Client: The target is a PqqD family protein from Alphaproteobacteria: MRGYTMDRFDPATLIASDPEVVGCTLGDGSALLNLRTNIYYSLNEVGSFVWNAVGEPVPFAHLVERVCTQFGAPAEVVESDLTHLVRKLDAAGLVQCTLQ

The starting minibinder is: MSLRDLRRALANAVQPVKLELETPENIEAYRELREAMARLMAARRSGKVSPAEVRRIKARAQRALAKLLEALGLEEELRRKQ

Backbone model:
């Protein structure tokens, strides 16, 4: 069982936008360009909120709280969904995740 | 927003997009973006550029990206109106 990957980050893990990514507003969301990969991404409204929140390094627990407050949602659901989103962003090279 | 809507939005929060640079206008805007980002990376690598100057260079790169996307949207709009 211990080989099963957990869904969540350590609460203290710092999440920050990658310095080689540039973004701008696009409609109700955002557009991002990863200069290392030359891949463009669109972010919906919620994705844009998360992206803006990680413009400066933020602990994963604080990011969860911000999403909960902004959208009025239970922490356990947000933590699970946000773990998945942050892993997608990390895999795309859009954010840096640093365990403190 | 409902919890179901939020969960769907988080699940679909990020999508890769294809960018087609098929016109002279798009290519020019793309070149401006590449130049702006090259300047940003050089400034960060040097370590001699103040945080305020890095922010200004980054803002220029952000404007260049917005300009490219605006050009793409304007081109599609003009085609539909023809």
């Amino acid at each position: 069982m211990r080989g099963y990957t957990m869904d969540r980050f350590d609460p203290a893990t710092l999440i920050a936008s990658d310095p080689e990514v540039v973004g701008c507003t696009l409609g109700d969301g955002s557009a991002l360009l990863n200069l290392r990969t030359n891949i463009y991404y669109s972010l919906n409204e919620v994705g844009s909120f998360v992206w803006n929140a990680v413009g400066e390094p933020v602990p994963f627990a604080h990011l969860v709280e911000r999403v909960c407050t902004q959208f009025g949602a239970p922490a356990e659901v947000v933590e699970s969904d946000l773990t998945h989103l942050v892993r997608k962003l990390d895999a795309a090279g859009l954010v840096q995740c640093t365990l403190q | 927003m409902s919890l179901r809507d939020l969960r769907r939005a988080l699940a679909n929060a990020v999508q890769p997009v294809k960018l087609e640079l098929e016109t002279p206008e798009n290519i020019e805007a793309y070149r401006e973006l590449r130049e702006a980002m090259a300047r940003l990376m050089a400034a960060r690598r040097s370590g001699k550029v103040s945080p305020a100057e890095v922010r200004r260079i980054k803002a220029r790169a952000q404007r260049a990206l917005a300009k490219l996307l605006e050009a793409l949207g304007l081109e599609e709009e003009l085609r539909r109106k023809q």

Consultant: All structures and outcomes here are computed predictions, not experimental measurements.

Client: Are the binder replacements A11T, V17E and Y30R likely to reinforce the interaction?

Consultant: No, they likely leave it about as is. On the binder's strand, E17 keeps the backbone pairing with target Y40 and adds a hydrogen bond to target S42. In helix 2, R30 loses tyrosine's bond to target N38, so the effects may cancel. T11 preserves the backbone bond to target K88.

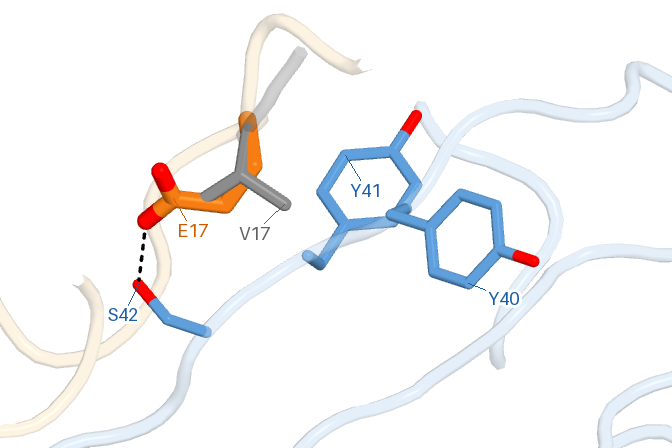
V17E beside target Y40, Y41 and S42, with the old side chain gray, the new one orange and target residues blue. The close-ups each come from a single predicted structure, whose polar contacts are dashed; a bond that most other predictions lack is treated as absent in the text.

Client: Does the R7K, A11E, R34P mutant improve on the start?

Consultant: No, it is a predicted regression. Binder K7 retains the salt bridge to target D81, but E11 brings a negative charge near that aspartate. P34 meets target L35, yet proline may disturb helix 2. Either could contribute.

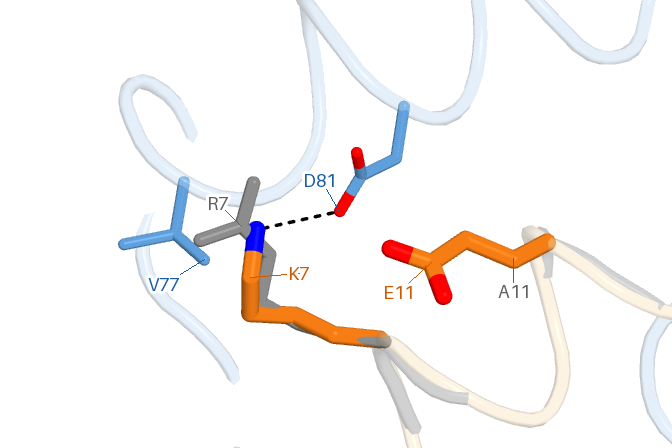
R7K and A11E with target V77 and D81.

Client: Would you keep or drop R7W, A9H, Y30G?

Consultant: Drop it; predicted binding suffers. Uncharged W7 forfeits the salt bridge to target D81, and G30 loses the hydrogen bond to target N38. Those losses are likelier causes than H9, which maintains contact with target N44 and V46.

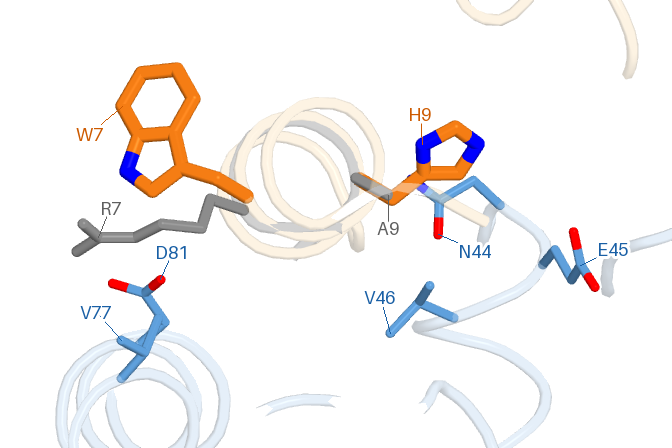
A9H and R7W with target N44, V46, V77 and D81.

Client: Is V14Y with L40Y a gain, a loss or neutral?

Consultant: Neutral, as modelled. Binder Y14 occupies valine's site among target Y41, L43, K88 and L89, also reaching target L85 and bonding to the K88 backbone. The binder's new Y40 only grazes target P19. Hydrogen bonds from binder A11 and R44 disappear, perhaps offsetting the additions.

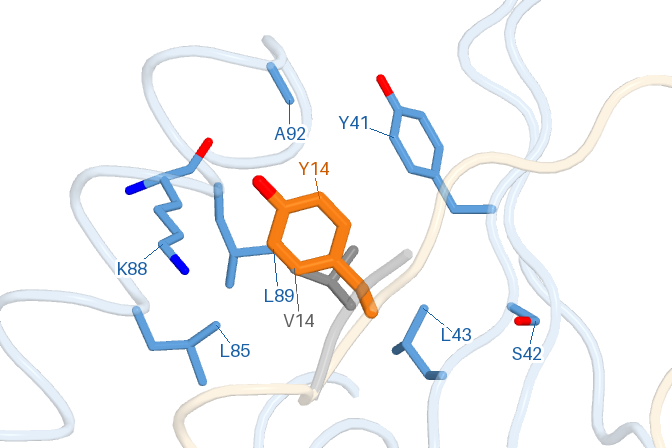
V14Y among target Y41, L43, L85, K88 and L89.

Client: Would you expect L3V, Q15R and L65V to loosen the binder's hold?

Consultant: Yes, I expect it to loosen. In helix 3, binder L65 lies against target V22, G23, C24 and Y40; the shorter valine reaches only V22 and C24. That looks like the cost, since V3 still meets target P74 and R15 still pairs with target S42.

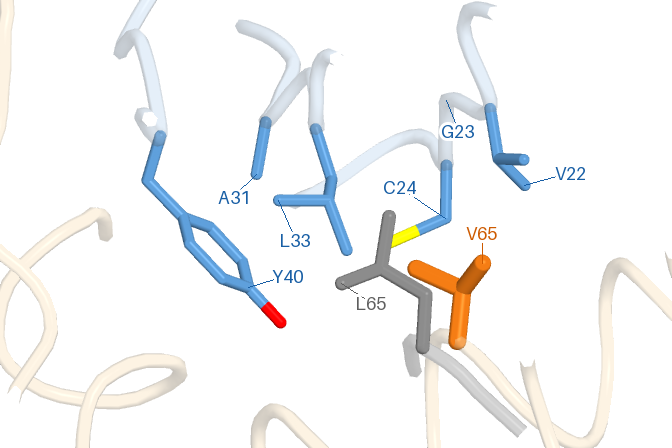
L65V with target V22, G23, C24 and Y40.

Client: Are L6Y, L10M and M41I likely to reinforce the interaction?

Consultant: No, it likely stays much the same. Binder M10 extends to target L82 and L85, Y6 trades target V46 for V67 and A73, and I41 stays against target E20. Binder L3, V17 and R44 each lose contact elsewhere, which may balance the extra reach.

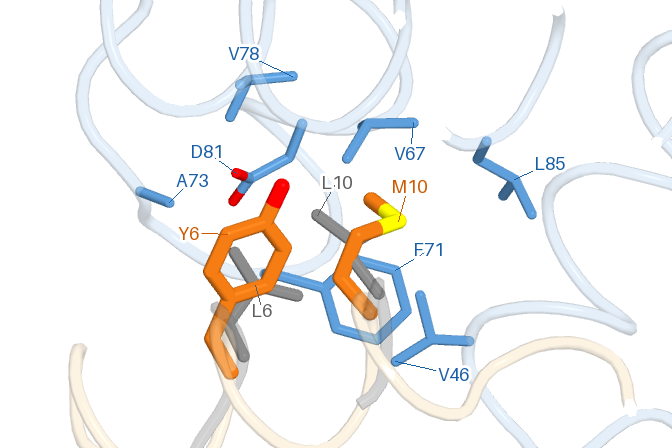
L6Y and L10M with target V46, V67, F71, A73, D81 and L85.

Client: Does A61S with L68S represent an improvement?

Consultant: Yes, a large predicted improvement, and this becomes the baseline. Binder position 61 skims target V22 as before, while S68 gives up most of leucine's contact with target Y40. Elsewhere, binder L33 gains target V22, binder R34 bonds to target L35's backbone, and binder L65 trades target Y40 for L33. The helices may settle differently, but the local contacts don't explain the gain.

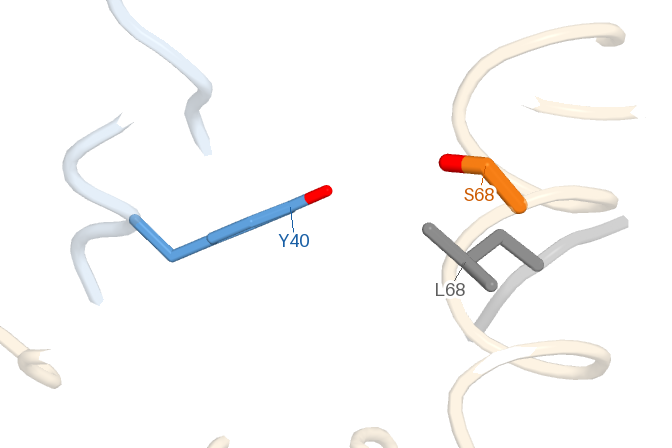
L68S beside target Y40.

Client: Would you keep or drop L19A with L69I?

Consultant: Keep it; predicted binding improves, so both join the baseline. Both positions touch target Y40 before and after. Binder L21 now meets target N38, and binder L65 adds target L32 and Y40. Reshaping the side chains around that ring may let their neighbours fit closer.

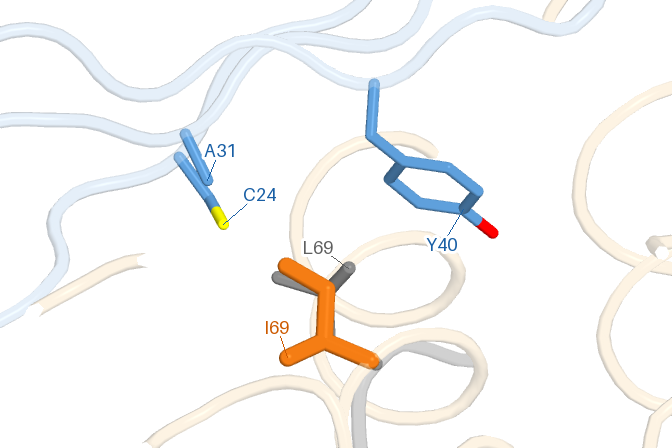
L69I with target C24, A31 and Y40.

Client: How would you label R7H with L65K: gain, loss or neutral?

Consultant: A large predicted loss. Binder L65 covers a mostly nonpolar patch of target V22, G23, C24, L32, L33 and Y40. Lysine finds no lasting contact, and the binder shifts, plausibly because burying a charge is costly. H7 also exchanges the salt bridge to target D81 for a hydrogen bond, so blame may be shared.

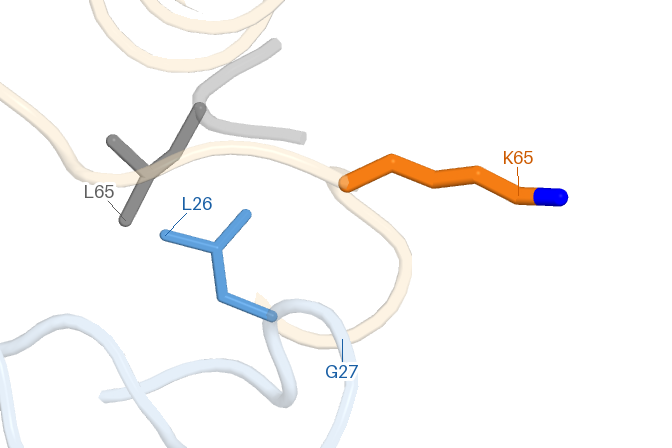
L65K near target L26 and G27, with the old binder overlaid on the new pose.

Client: Would you expect A13W and Y30T to loosen the hold?

Consultant: Yes, the predicted hold is far looser. Binder A13 rests against target L85; tryptophan spreads onto target L43, G47, K88 and L89, while binder V14 loses the last two. The ring seems to crowd out its neighbour. T30 also lacks the hydrogen bond to target N38.

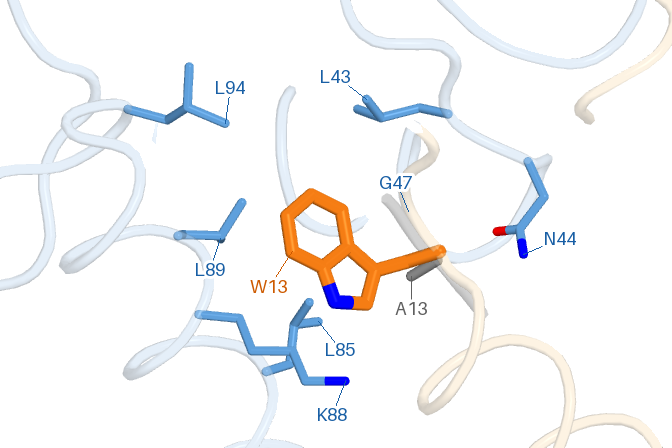
A13W among target L43, N44, G47, L85, K88 and L89.

Client: Is the interaction likely to be reinforced by V14I and M41I?

Consultant: No, likely left as is. Binder I14 loses target K88 but keeps Y41, L43 and L89, suggesting that this site accepts various hydrophobic shapes. I41 only brushes target P19, where methionine sits more snugly.

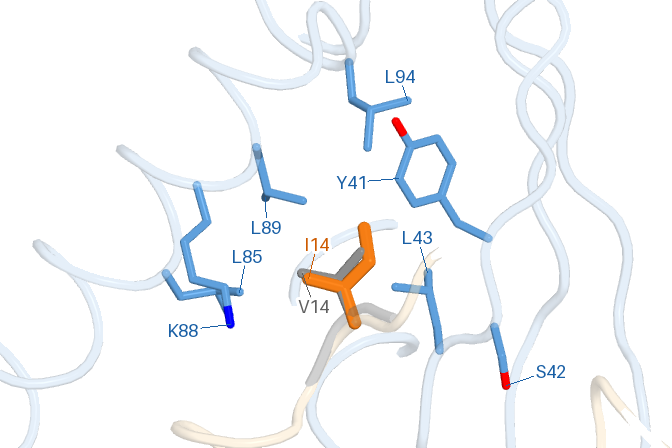
V14I with target Y41, L43, K88 and L89.

Client: Is the L10K, L65A mutant an improvement?

Consultant: No, a severe predicted regression. Binder K10 leaves leucine's place against target V46 and D81 for H84, and binder L3, L6 and R7 shed contacts along helix 1. A65 reaches only target V22. Both replacements probably sacrifice hydrophobic burial.

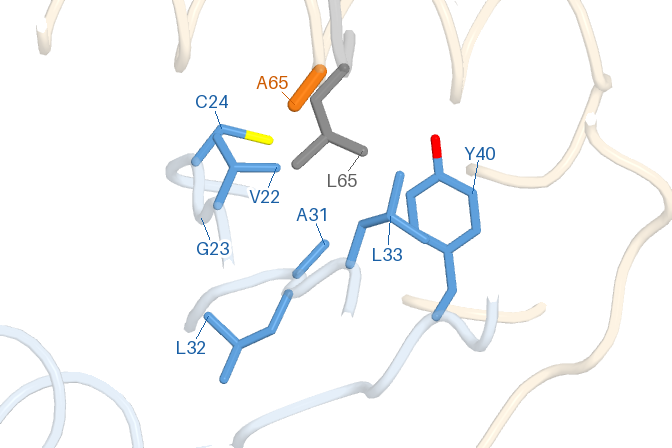
L65A with target V22, C24, L32, L33 and Y40.

Client: Would you keep or drop M37H, A64K, S68L?

Consultant: Keep it as the new baseline; computed binding improves. Binder M37 lies against target E20, V22 and L35. Histidine gives up V22 but hydrogen-bonds to target E20 and the P19 backbone, which may suit this polar edge. L68 restores nonpolar contact with target Y40 in place of the hydrogen bond serine makes in the preceding baseline. K64 has no stable partner. No replacement can be credited alone.

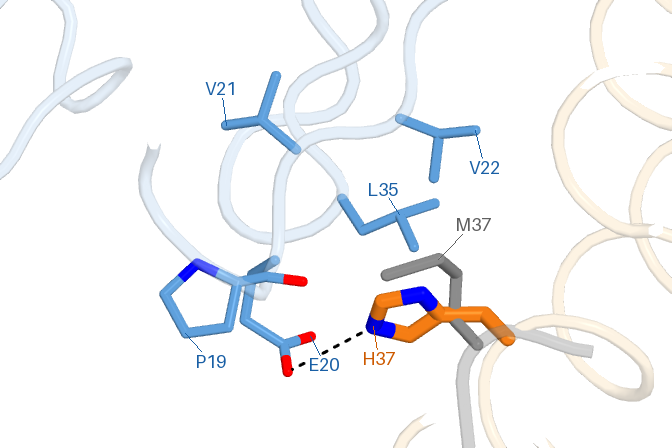
M37H with target P19, E20, V22 and L35.

Client: Gain, loss or neutral for M1E with N12Q?

Consultant: Neutral, by prediction. The binder's first residue loses its contact with target V46, which appears dispensable. Position 12 bonds to target N44 through its backbone, and glutamine does so too.

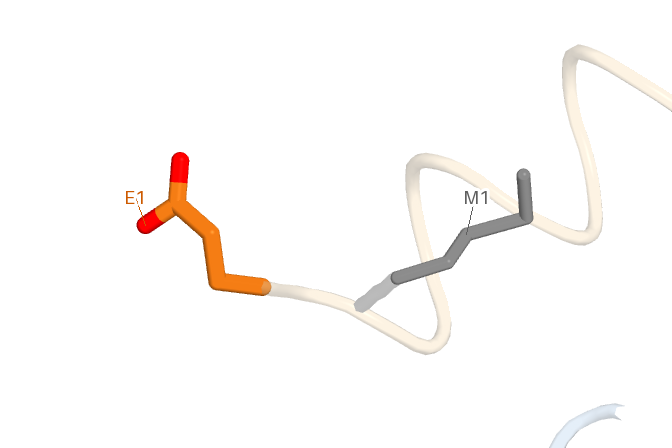
M1E, with the old binder overlaid on the new pose and no target residue near enough to draw.

Client: Would you expect A13L and H37F to loosen the hold?

Consultant: Yes, it is expected to loosen. Binder F37 remains against target P19, E20 and L35, but its ring cannot make histidine's hydrogen bonds. L13 reaches target G47, yet loses its backbone pairing with target N44, as binder Q15 does with target S42. Bulk at 13 again seems to disturb the adjoining strand.

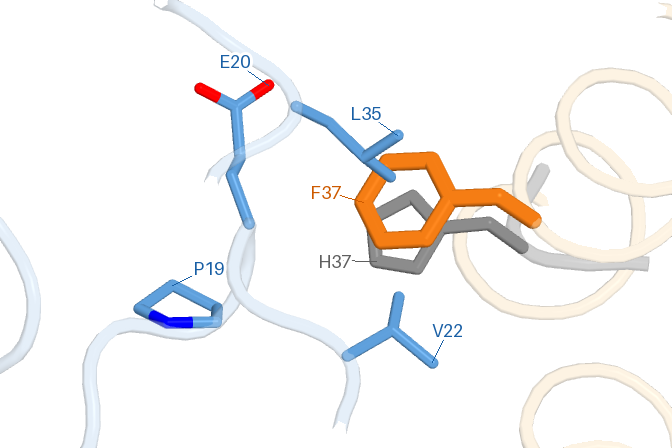
H37F with target P19, E20, V22 and L35.

Client: Are L10M and L65W likely to reinforce the interaction?

Consultant: No, they likely undermine it. Binder W65 adds target A31 and Y40, with a hydrogen bond to the A31 backbone, but binder L68 and L74 lose that tyrosine. M10 again reaches target L82 and L85. Since it also appears in a neutral mutant, crowding by tryptophan is the likelier cause.

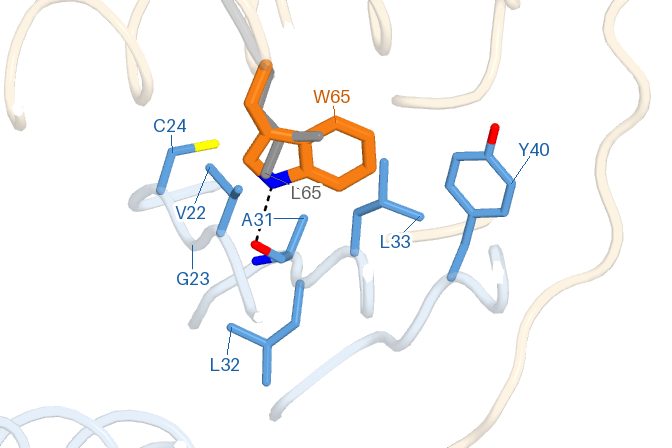
L65W among target V22, C24, A31, L32, L33 and Y40.

Client: Does A9L, L10K, L68R represent an improvement?

Consultant: No, a large predicted regression. Binder L9 loses alanine's backbone bond to target N44, K10 and nearby L6 lose target V46, and R68 scarcely meets target Y40. Putting charges in place of these leucines probably hurts, though L9 may contribute.

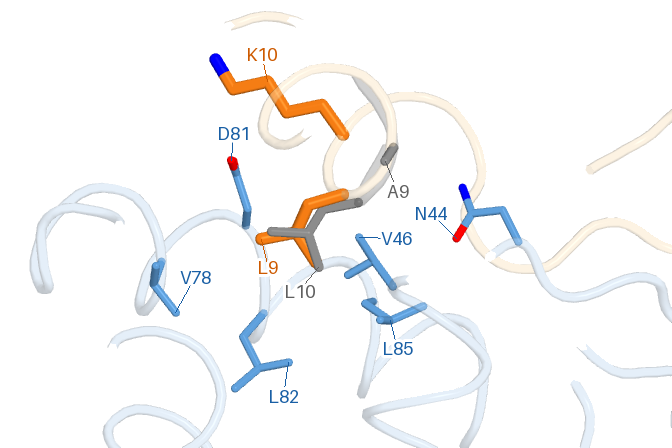
A9L and L10K with target N44, V46, D81 and L85.

Client: Which design ranks best overall?

Consultant: The one carrying L19A, M37H, A61S, A64K and L69I, with position 68 back to leucine. It is predicted to bind far better than the start, with a confidently modelled interface.

Its sequence is: MSLRDLRRALANAVQPVKAELETPENIEAYRELREAHARLMAARRSGKVSPAEVRRIKARSQRKLAKLIEALGLEEELRRKQ

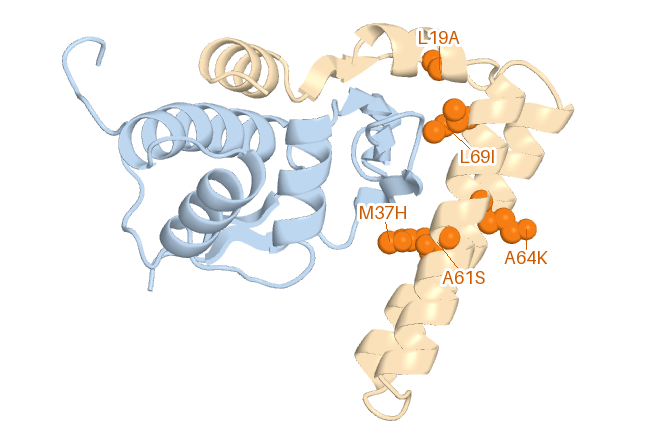
The final complex, with the target pale blue, the binder pale orange and side chains that differ from the start as orange spheres.

Client: What does this target want from a binder?

Consultant: The predictions favor backbone pairing from binder positions 13, 15 and 17 to target N44, S42 and Y40, with a small alanine at 13 and a hydrophobic side chain at 14. In helix 1, they favor leucine or methionine at 10 against target V46, and arginine at 7 opposite target D81.

Elsewhere on the binder, they favor leucine at 65 on the patch around target V22 and C24, histidine at 37 for hydrogen bonds to target P19 and E20, and probably tyrosine at 30 beside target N38. Binder A19, L68, L72 and L74 give target Y40 nonpolar surroundings, though serine at 68 also appears in improved mutants.

They disfavor lysine at binder 10 or 65, smaller or much larger residues at 65, bulk at 13, and possibly an acidic residue near target D81. Because the replacements come in groups, each preference is an inference. Throughout, a larger side chain's extra contacts seem to bring little when its neighbours lose theirs.